# Binder substitutions against a bacterial secondary thiamine-phosphate synthase enzyme

Target, secondary thiamine-phosphate synthase enzyme: MIHTRDQEIINITSEVEKMIKESKLQTGLINLSILHTSASLFVQENASEDVLLDISDFINTLVPQSSKYRHDLEGPDDMPAHIKSLITNSNLTFSVKNNTILLGRWQGIYLYEHRTGERTRAVILHLMGS

Starting minibinder: SPRYVIRVRKVYLARVESRRGRRYVLAAYLIPVQPADAAPDDPVGDGDDAMSVAEIERRVRAHFERVAAVLAQ

Here is the predicted structure of the unmutated complex.
């Protein structure tokens, strides 16, 4: 179970797996592309919440909202969110074999929301192969 | 309780056969990650970059239709 947090690391692995099954793709590639500059994607351990909590704490220490930025017209969390997105991923690519995504045993696929407040984020899953 | 819900949308799914008989699966899905109380048609993003789910779907579908045409050669 993933704790419901104010933080915005959201596991999307099962949705990706379901779409691969639905598509009937047997062998090929998938790509995930996030449509934002203030949210991002990453692969990380899915077995312990503490890993995600430690990552969140580290990233917030590295890129604090209290820093002065030239770009400040959209609130104190906007420029920090852009920087956090820059240092994480906007695209992830995975192999598919036998209608199954090739992930390590402990790998999960995550959406990382960097802004405060609630908003809708979109990821495109693209599949191609045979 | 989760703060977000995921309302996956199938945008494109085709089995494409080329003139030489090669067969491909080509698909695109949109994965909106929305606040639990958001309407399905709420805009994606915020402020200047907000875009409707329907507009995103139209653009992705049009692109993938062109890719399918290339594969069908």
């Amino acid at each position: 179970m993933i704790h419901t947090r104010d933080q915005e690391i959201i596991n999307i692995t099962s949705e990706v797996e379901k779409m691969i099954k639905e598509s009937k793709l047997q062998t090929g590639l998938i790509n995930l592309s996030i449509l934002h500059t203030s949210a991002s994607l990453f692969v990380q351990e899915n077995a312990s919440e503490d890993v995600l909590l430690d990552i969140s704490d580290f990233i917030n220490t590295l890129v604090p909202q209290s820093s002065k930025y030239r770009h400040d017209l959209e609130g104190p969390d906007d420029m920090p969110a852009h920087i956090k997105s820059l240092i994480t991923n906007s695209n992830l690519t995975f192999s598919v074999k036998n209608n199954t995504i090739l992930l390590g045993r402990w790998q999960g696929i995550y959406l990382y929301e960097h802004r405060t407040g609630e908003r809708t984020r979109a990821v495109i899953l693209h599949l191609m192969g045979s | 309780s989760p703060r977000y819900v995921i309302r996956v949308r199938k945008v494109y799914l085709a089995r494409v056969e080329s003139r030489r008989g090669r067969r491909y699966v080509l698909a695109a899905y949109l994965i909106p990650v929305q606040p639990a109380d958001a309407a399905p048609d709420d805009p994606v993003g915020d402020g200047d970059d907000a875009m409707s789910v329907a507009e995103i779907e139209r653009r992705v579908r049009a692109h993938f239709e062109r890719v399918a045409a290339v594969l069908a050669q």

All structures and outcomes here are computed predictions, and none has been tested by experiment.

## Y to L at position 29, Q to G at position 34

On this prediction, the two substitutions would make binding weaker than in the starting design. On the binder's second strand, Y29 lies against target M19, E22, L125 and L127 and hydrogen-bonds to E22. Leucine, shorter and without a hydroxyl, reaches only M19 and L125. Further along, G34 gives up the glutamine's contact with target T120. Either loss could be responsible, and the starting design stays.

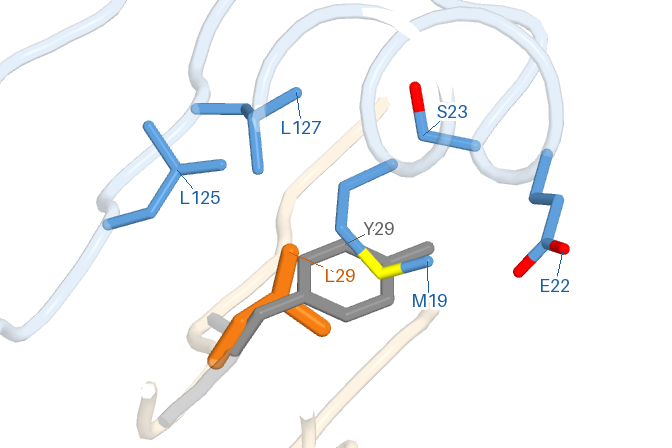
Y to L at position 29 near target M19, E22, L125 and L127, with the old side chain gray, the new one orange and target residues blue. Dashes in these pictures mark polar contacts in a single prediction; some don't hold up in repeat predictions, and the text doesn't count them.

## R to Q at position 3, Y to A at position 4

Against the starting design, this variant is predicted to be a poorer binder. R3, in the binder's N-terminal loop, forms a salt bridge with target E118 that neutral glutamine cannot keep. Y4, on the first strand, rests its ring on target E8 and I10, whereas alanine only grazes R5 and I10. Charge pairing and surface coverage go together, so their effects cannot be separated.

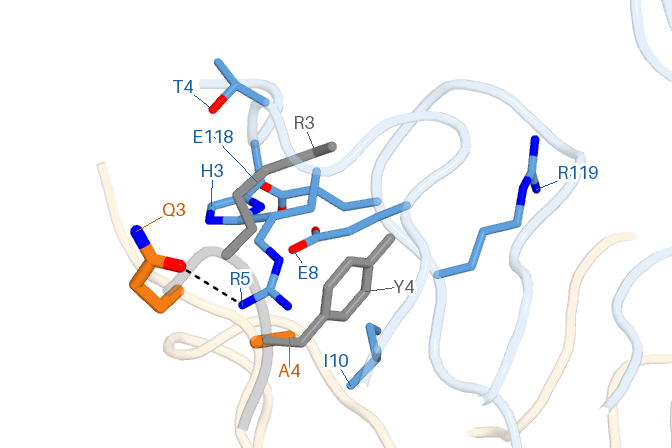
R to Q at position 3 and Y to A at position 4, near target R5, E8, I10 and E118.

## A to V at position 27, P to G at position 35

Following these substitutions, predicted binding is greatly reduced, and the variant cannot be placed reliably on the target. Binder A27 pairs its backbone with target L127 and nestles against it, while P35, at the end of the same strand, contacts target E118, R119 and T120. A branched valine might crowd the pairing, or glycine might loosen the strand's end, but both ideas are conjecture.

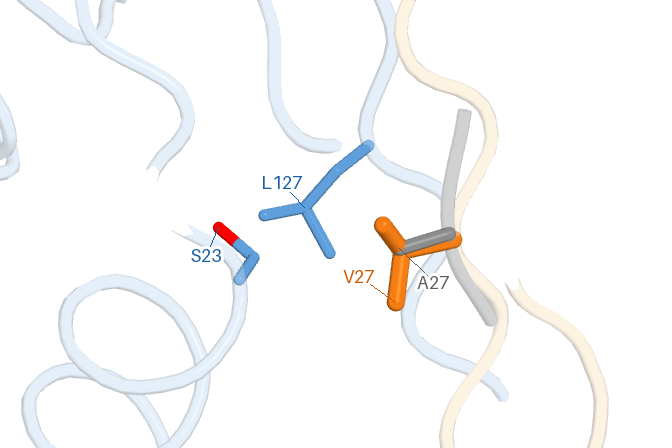
A to V at position 27, with target S23 and L127.

## P to H at position 35, I to F at position 56

With this pair, modelled binding deteriorates sharply. Of the proline's partners on the target, H35 keeps only E118, and the backbone hydrogen bond between binder G45 and target T120 disappears. In the binder's helix, F56 retains the contact with target L35 and adds I124, but binder V60 loses I124. The larger ring may simply displace a neighbor, though either substitution could account for the drop.

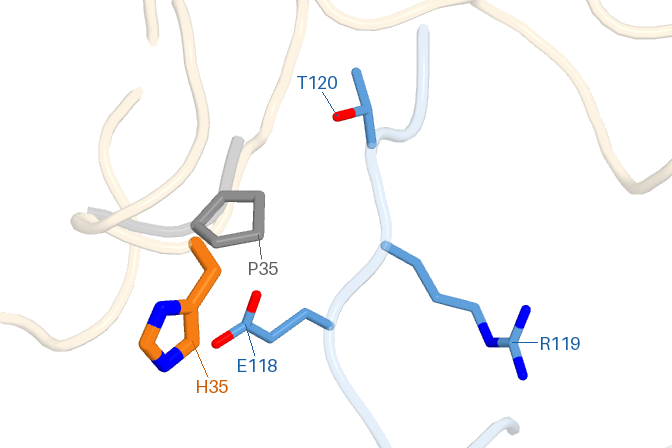
P to H at position 35, beside target E118, R119 and T120.

## R to D at position 15, V to F at position 44

When these substitutions enter the starting design, predicted binding declines steeply, leaving no dependable model of the complex. Binder R15, on the first strand, lies against target K24, and V44, in the long loop, fits against target T120, R121 and A122. Phenylalanine may be too bulky there, while aspartate shortens position 15 and reverses its charge. The cause remains open.

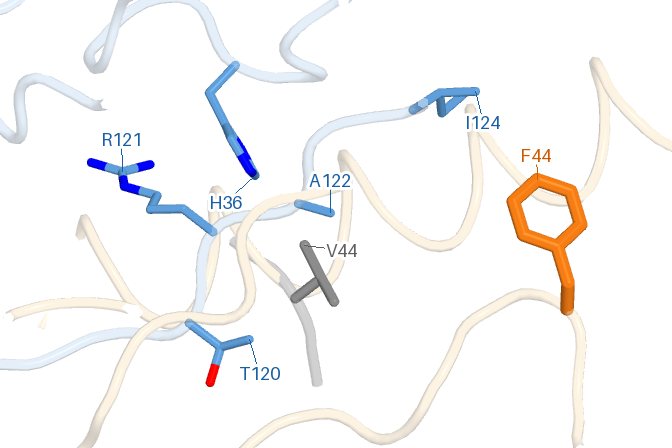
V to F at position 44, overlaid on the earlier design's pose, near target T120, R121 and A122.

## V to I at position 25, D to G at position 37, A to R at position 50

The prediction for these three is probably a gain in affinity. On the second strand, I25 keeps the valine's contact with target L25 and its backbone hydrogen bond to G129, and it also reaches K24. G37 removes a negative charge from the binder's loop near target E118, plausibly easing repulsion. Position 50 has no lasting target contact before or after, and binder D42 gains a hydrogen bond to target T120.

No single substitution can take the credit. All three carry forward in what is now the best design so far.

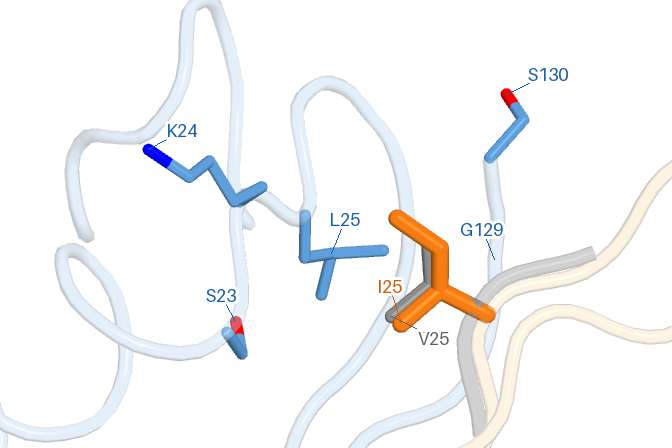
V to I at position 25, with target K24, L25 and G129.

## A to L at position 28, P to H at position 43, D to Q at position 46

On this prediction, these substitutions would make binding much weaker. Loop residue D46 of the binder forms salt bridges with target R115 and R119, and uncharged glutamine holds no steady contact. On the second strand, L28 gains contact with target I124 and H126, while H43, like the proline, only brushes target T120. The lost charge pairing is a plausible cause, although it is not isolated.

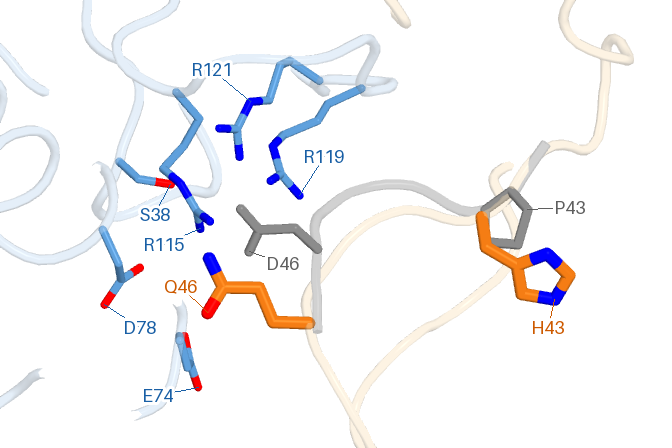
D to Q at position 46 and P to H at position 43, with target residues including R115, R119 and R121.

## L to I at position 71

Against the best design so far, this substitution is predicted to leave binding about the same. Near the end of the binder's helix, both isomers touch target M128, suggesting that the branching matters little. A salt bridge between binder K10 and target E22 drops out without evident cost. L71 is retained.

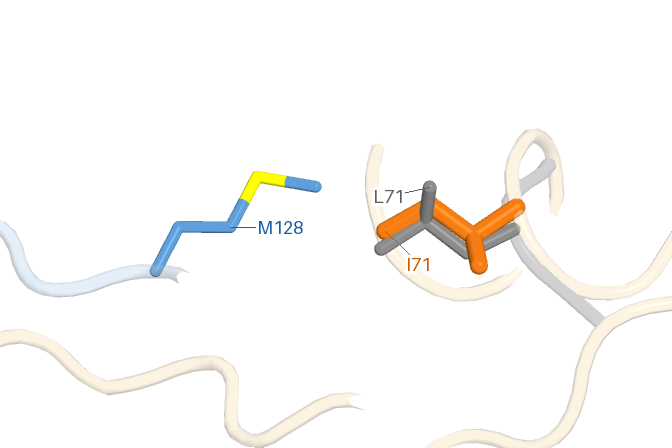
L to I at position 71, beside target M128.

## I to H at position 6

Following this substitution, computed binding is greatly reduced. I6, on the binder's first strand, sits against target I12 and E15. Histidine stays against E15 and hydrogen-bonds to it, but loses I12, and the bond between binder D42 and target T120 also goes. The position appears to need a nonpolar side chain more than an extra hydrogen bond.

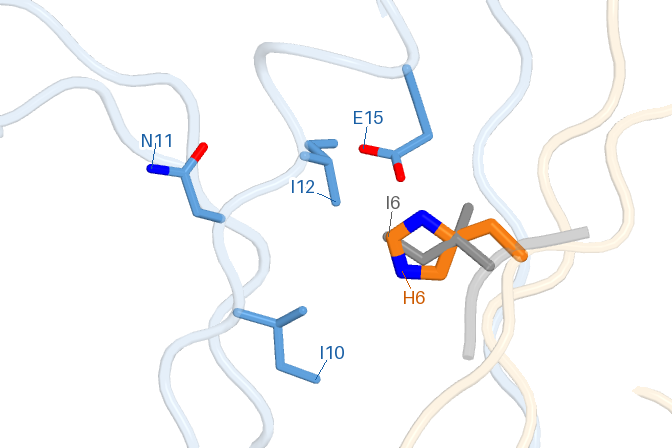
I to H at position 6, with target I10, I12 and E15.

## Y to T at position 4, Q to N at position 34, P to A at position 35

With these three, modelled binding deteriorates markedly and the binder shifts on the target. Each new side chain is smaller: T4 scarcely reaches target I10, N34 leaves target T120, and A35 only skims target E8 and E118. The binder's loop also loosens, with G45 losing its backbone bond to target T120 and D46 its salt bridge to target R115. These positions may jointly hold this end of the interface in place.

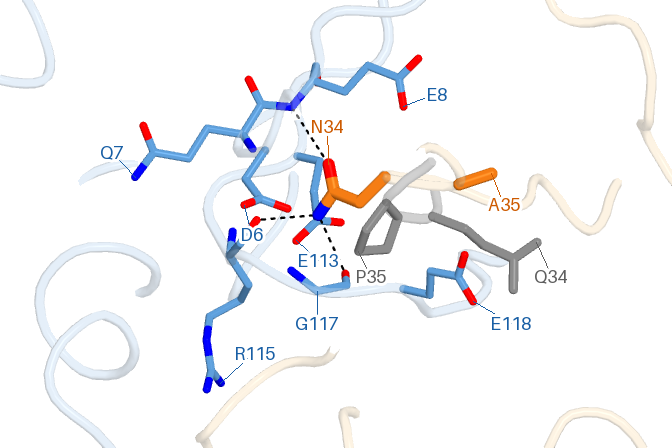
Q to N at position 34 and P to A at position 35, with the old binder overlaid on the new pose, near target E8, R115 and E118.

## P to S at position 35

When serine alone is introduced here, predicted binding declines. Binder S35 still touches target E118, and it trades the proline's packing against target R119 for hydrogen bonds to that residue's backbone. Binder D46 also stops lying against R119 and comes near the like-charged target D78. Proline's rigid ring probably shapes the strand's exit into the loop, which fits the poorer predictions for the variants carrying G, H or A here.

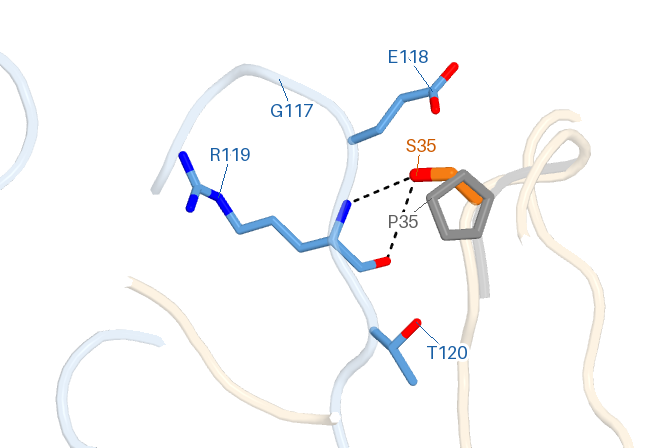
P to S at position 35, beside target E118, R119 and T120.

## L to N at position 30

This substitution probably brings a large loss in predicted affinity, and no reliable bound arrangement emerges. Binder L30, in the middle of the second strand, only lightly touches target L35, A122, V123 and I124, so direct contacts hardly explain the result. Leucine may instead support the binder's own fold, since asparagine is polar and less suited to a strand.

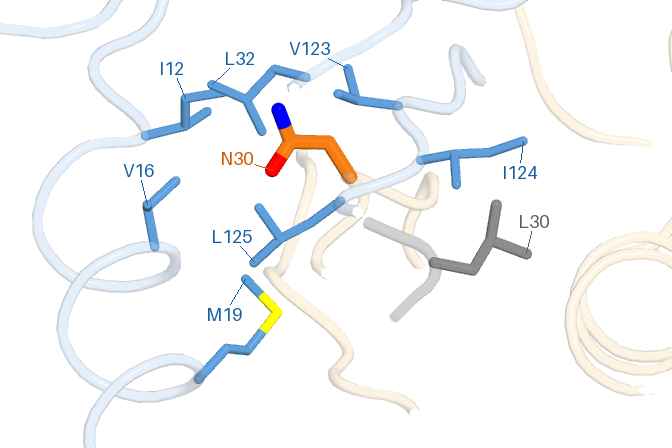
L to N at position 30, overlaid on the earlier design's pose, near target V123, I124 and L125.

## R to D at position 3, Y to E at position 4

On this prediction, the pair would make binding much weaker. In the best design so far, binder R3 lies against target H3 and R5 and forms a salt bridge with E8, all of which aspartate loses. Binder E4 keeps target I10 but leaves E8, and binder V33 loses target I10 and L111. Adding negative charge near target E8 may push this corner apart.

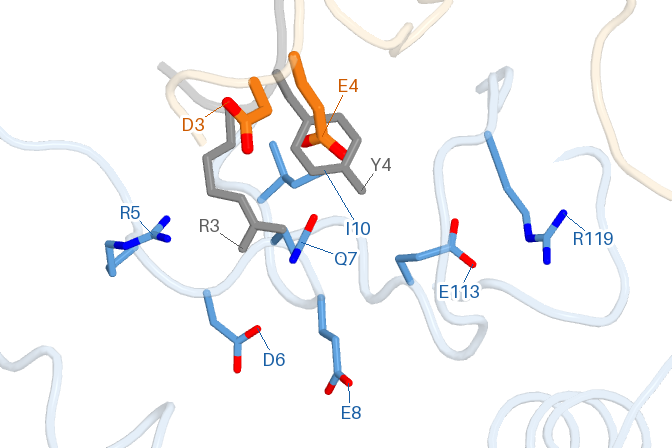
R to D at position 3 and Y to E at position 4, near target R5, E8 and I10.

## V to L at position 33, D to E at position 46

Against the best design so far, this variant is predicted to be a far poorer binder. Binder L33 preserves the valine's contacts with target I10 and L111 and its backbone bond to R121. The longer E46 keeps the salt bridge to target R115, swaps R119 for R121 and hydrogen-bonds to S38, but it also approaches the acidic target residues E74 and D78. Repulsion is one possible explanation, and leucine's weaker preference for strands is another.

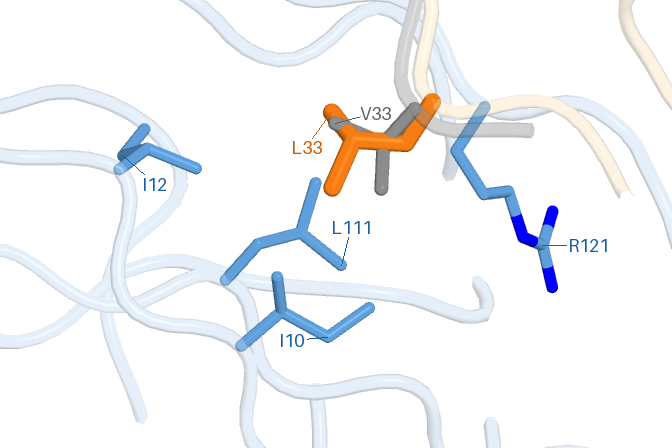
V to L at position 33, with target I10, L111 and R121.

## P to D at position 35, D to F at position 46

Following these substitutions, predicted binding is sharply reduced. Binder D35 places a negative charge beside target E118 and loses contact with R119. F46 cannot form the salt bridges to target R115 and R119, and only grazes R121. Both changes look electrostatically unfavorable, as the acid in effect moves from basic neighbors to an acidic one.

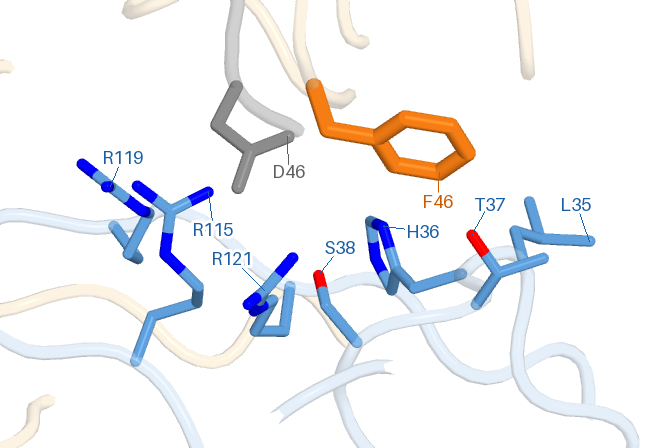
D to F at position 46, near target R115, R119 and R121.

## A to S at position 39, F to M at position 64

With this pair, modelled binding improves over the best design so far. Position 39, in the binder's loop, has no steady target contact in either form. In the helix, M64 lies against target H126 just as phenylalanine does. Flexible methionine may fit more comfortably, but the contacts do not explain the gain. Binder D42 loses its hydrogen bond to target T120, so that bond seems dispensable. Both substitutions carry forward.

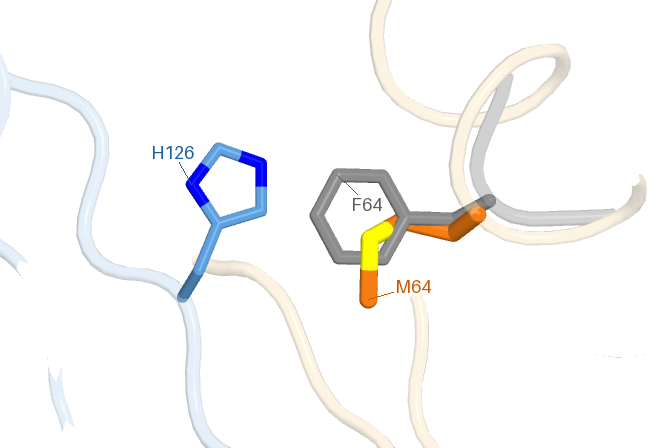
F to M at position 64, beside target H126.

## P to L at position 32

When leucine is introduced here, predicted binding improves. P32, within the binder's second strand, makes only glancing contact with target R121 and A122, whereas leucine settles against A122. Leucine also supplies a backbone NH and suits an extended strand, which may help. Elsewhere, binder I6 gains target I10, while binder I31 and V44 lose their packing against target V123 and T120, respectively. The substitution carries forward.

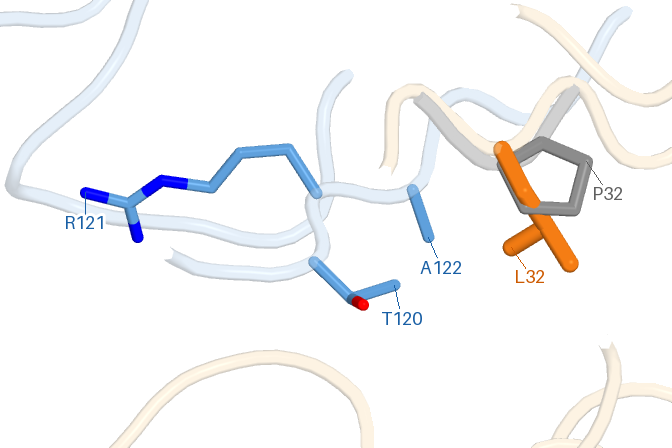
P to L at position 32, with target T120, R121 and A122.

## Y to L at position 24, P to V at position 43, M to R at position 64

The prediction for these three is probably a large loss in affinity. Binder positions 24 and 43 only brush target G129 and T120, respectively, both before and after. In the helix, R64 loses the methionine's contact with target H126, and binder I25 loses target K24. A charged side chain may suit position 64 poorly, though the other substitutions could disturb the fold. None is kept.

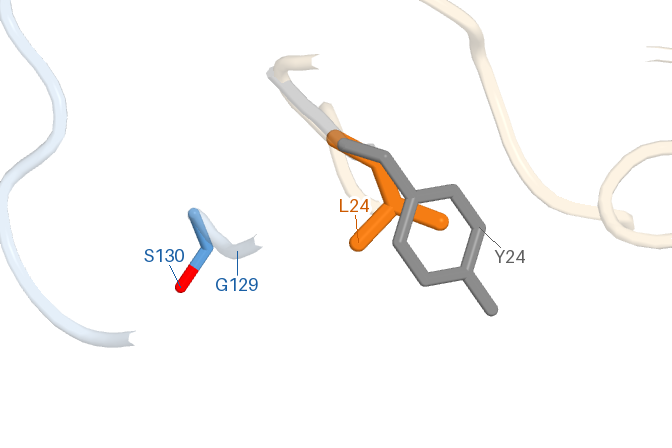
Y to L at position 24, near target G129 and S130.

## The final design and what the target wants

The best design overall: SPRYVIRVRKVYLARVESRRGRRYILAAYLILVQPAGASPDDPVGDGDDRMSVAEIERRVRAHMERVAAVLAQ

It carries I25, L32, G37, S39, R50 and M64. Its interface is modelled with confidence, and it is predicted to bind far better than the starting design.

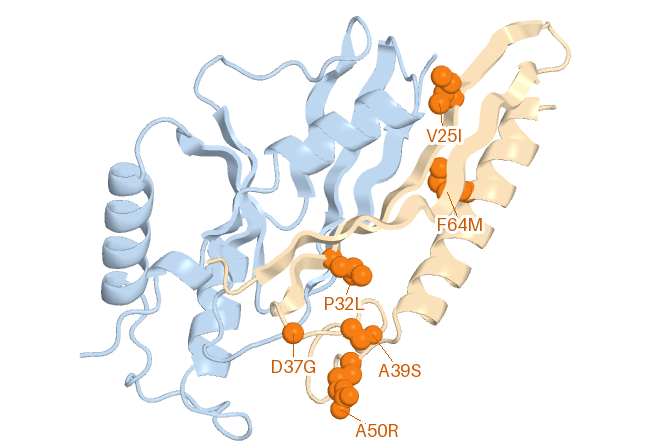
The whole final complex, with the target pale blue, the binder pale orange and side chains that differ from the start as orange spheres.

The predictions favor a binder strand that pairs with the target's C-terminal strand, through backbone hydrogen bonds from binder positions 25, 27, 29, 31 and 33 to target G129, L127, L125, V123 and R121. Along it, the best design has isoleucine at 25, a small alanine at 27, valine at 33 and a tyrosine at 29 that covers target M19 and L127 while bonding to E22. Single substitutions give the clearest guidance: leucine is favored at binder positions 30 and 32, proline at 35 and nonpolar isoleucine at 6.

Evidence for the flanking positions comes mostly from combined substitutions. It favors binder R3 and Y4 near target E8 and I10, Q34 beside target T120, a compact V44 against target A122, and the short, acidic D46 facing target R115 and R119. The binder's helix offers uncharged, nonpolar side chains at 56, 60 and 64 to target L35, I124 and H126.

The predictions argue against placing acids near target E8, E74, D78 or E118, and against giving up nonpolar contact for a hydrogen bond, as at binder positions 6 and 35. Proline is best avoided within the pairing strand at position 32, but kept at position 35, where that strand ends.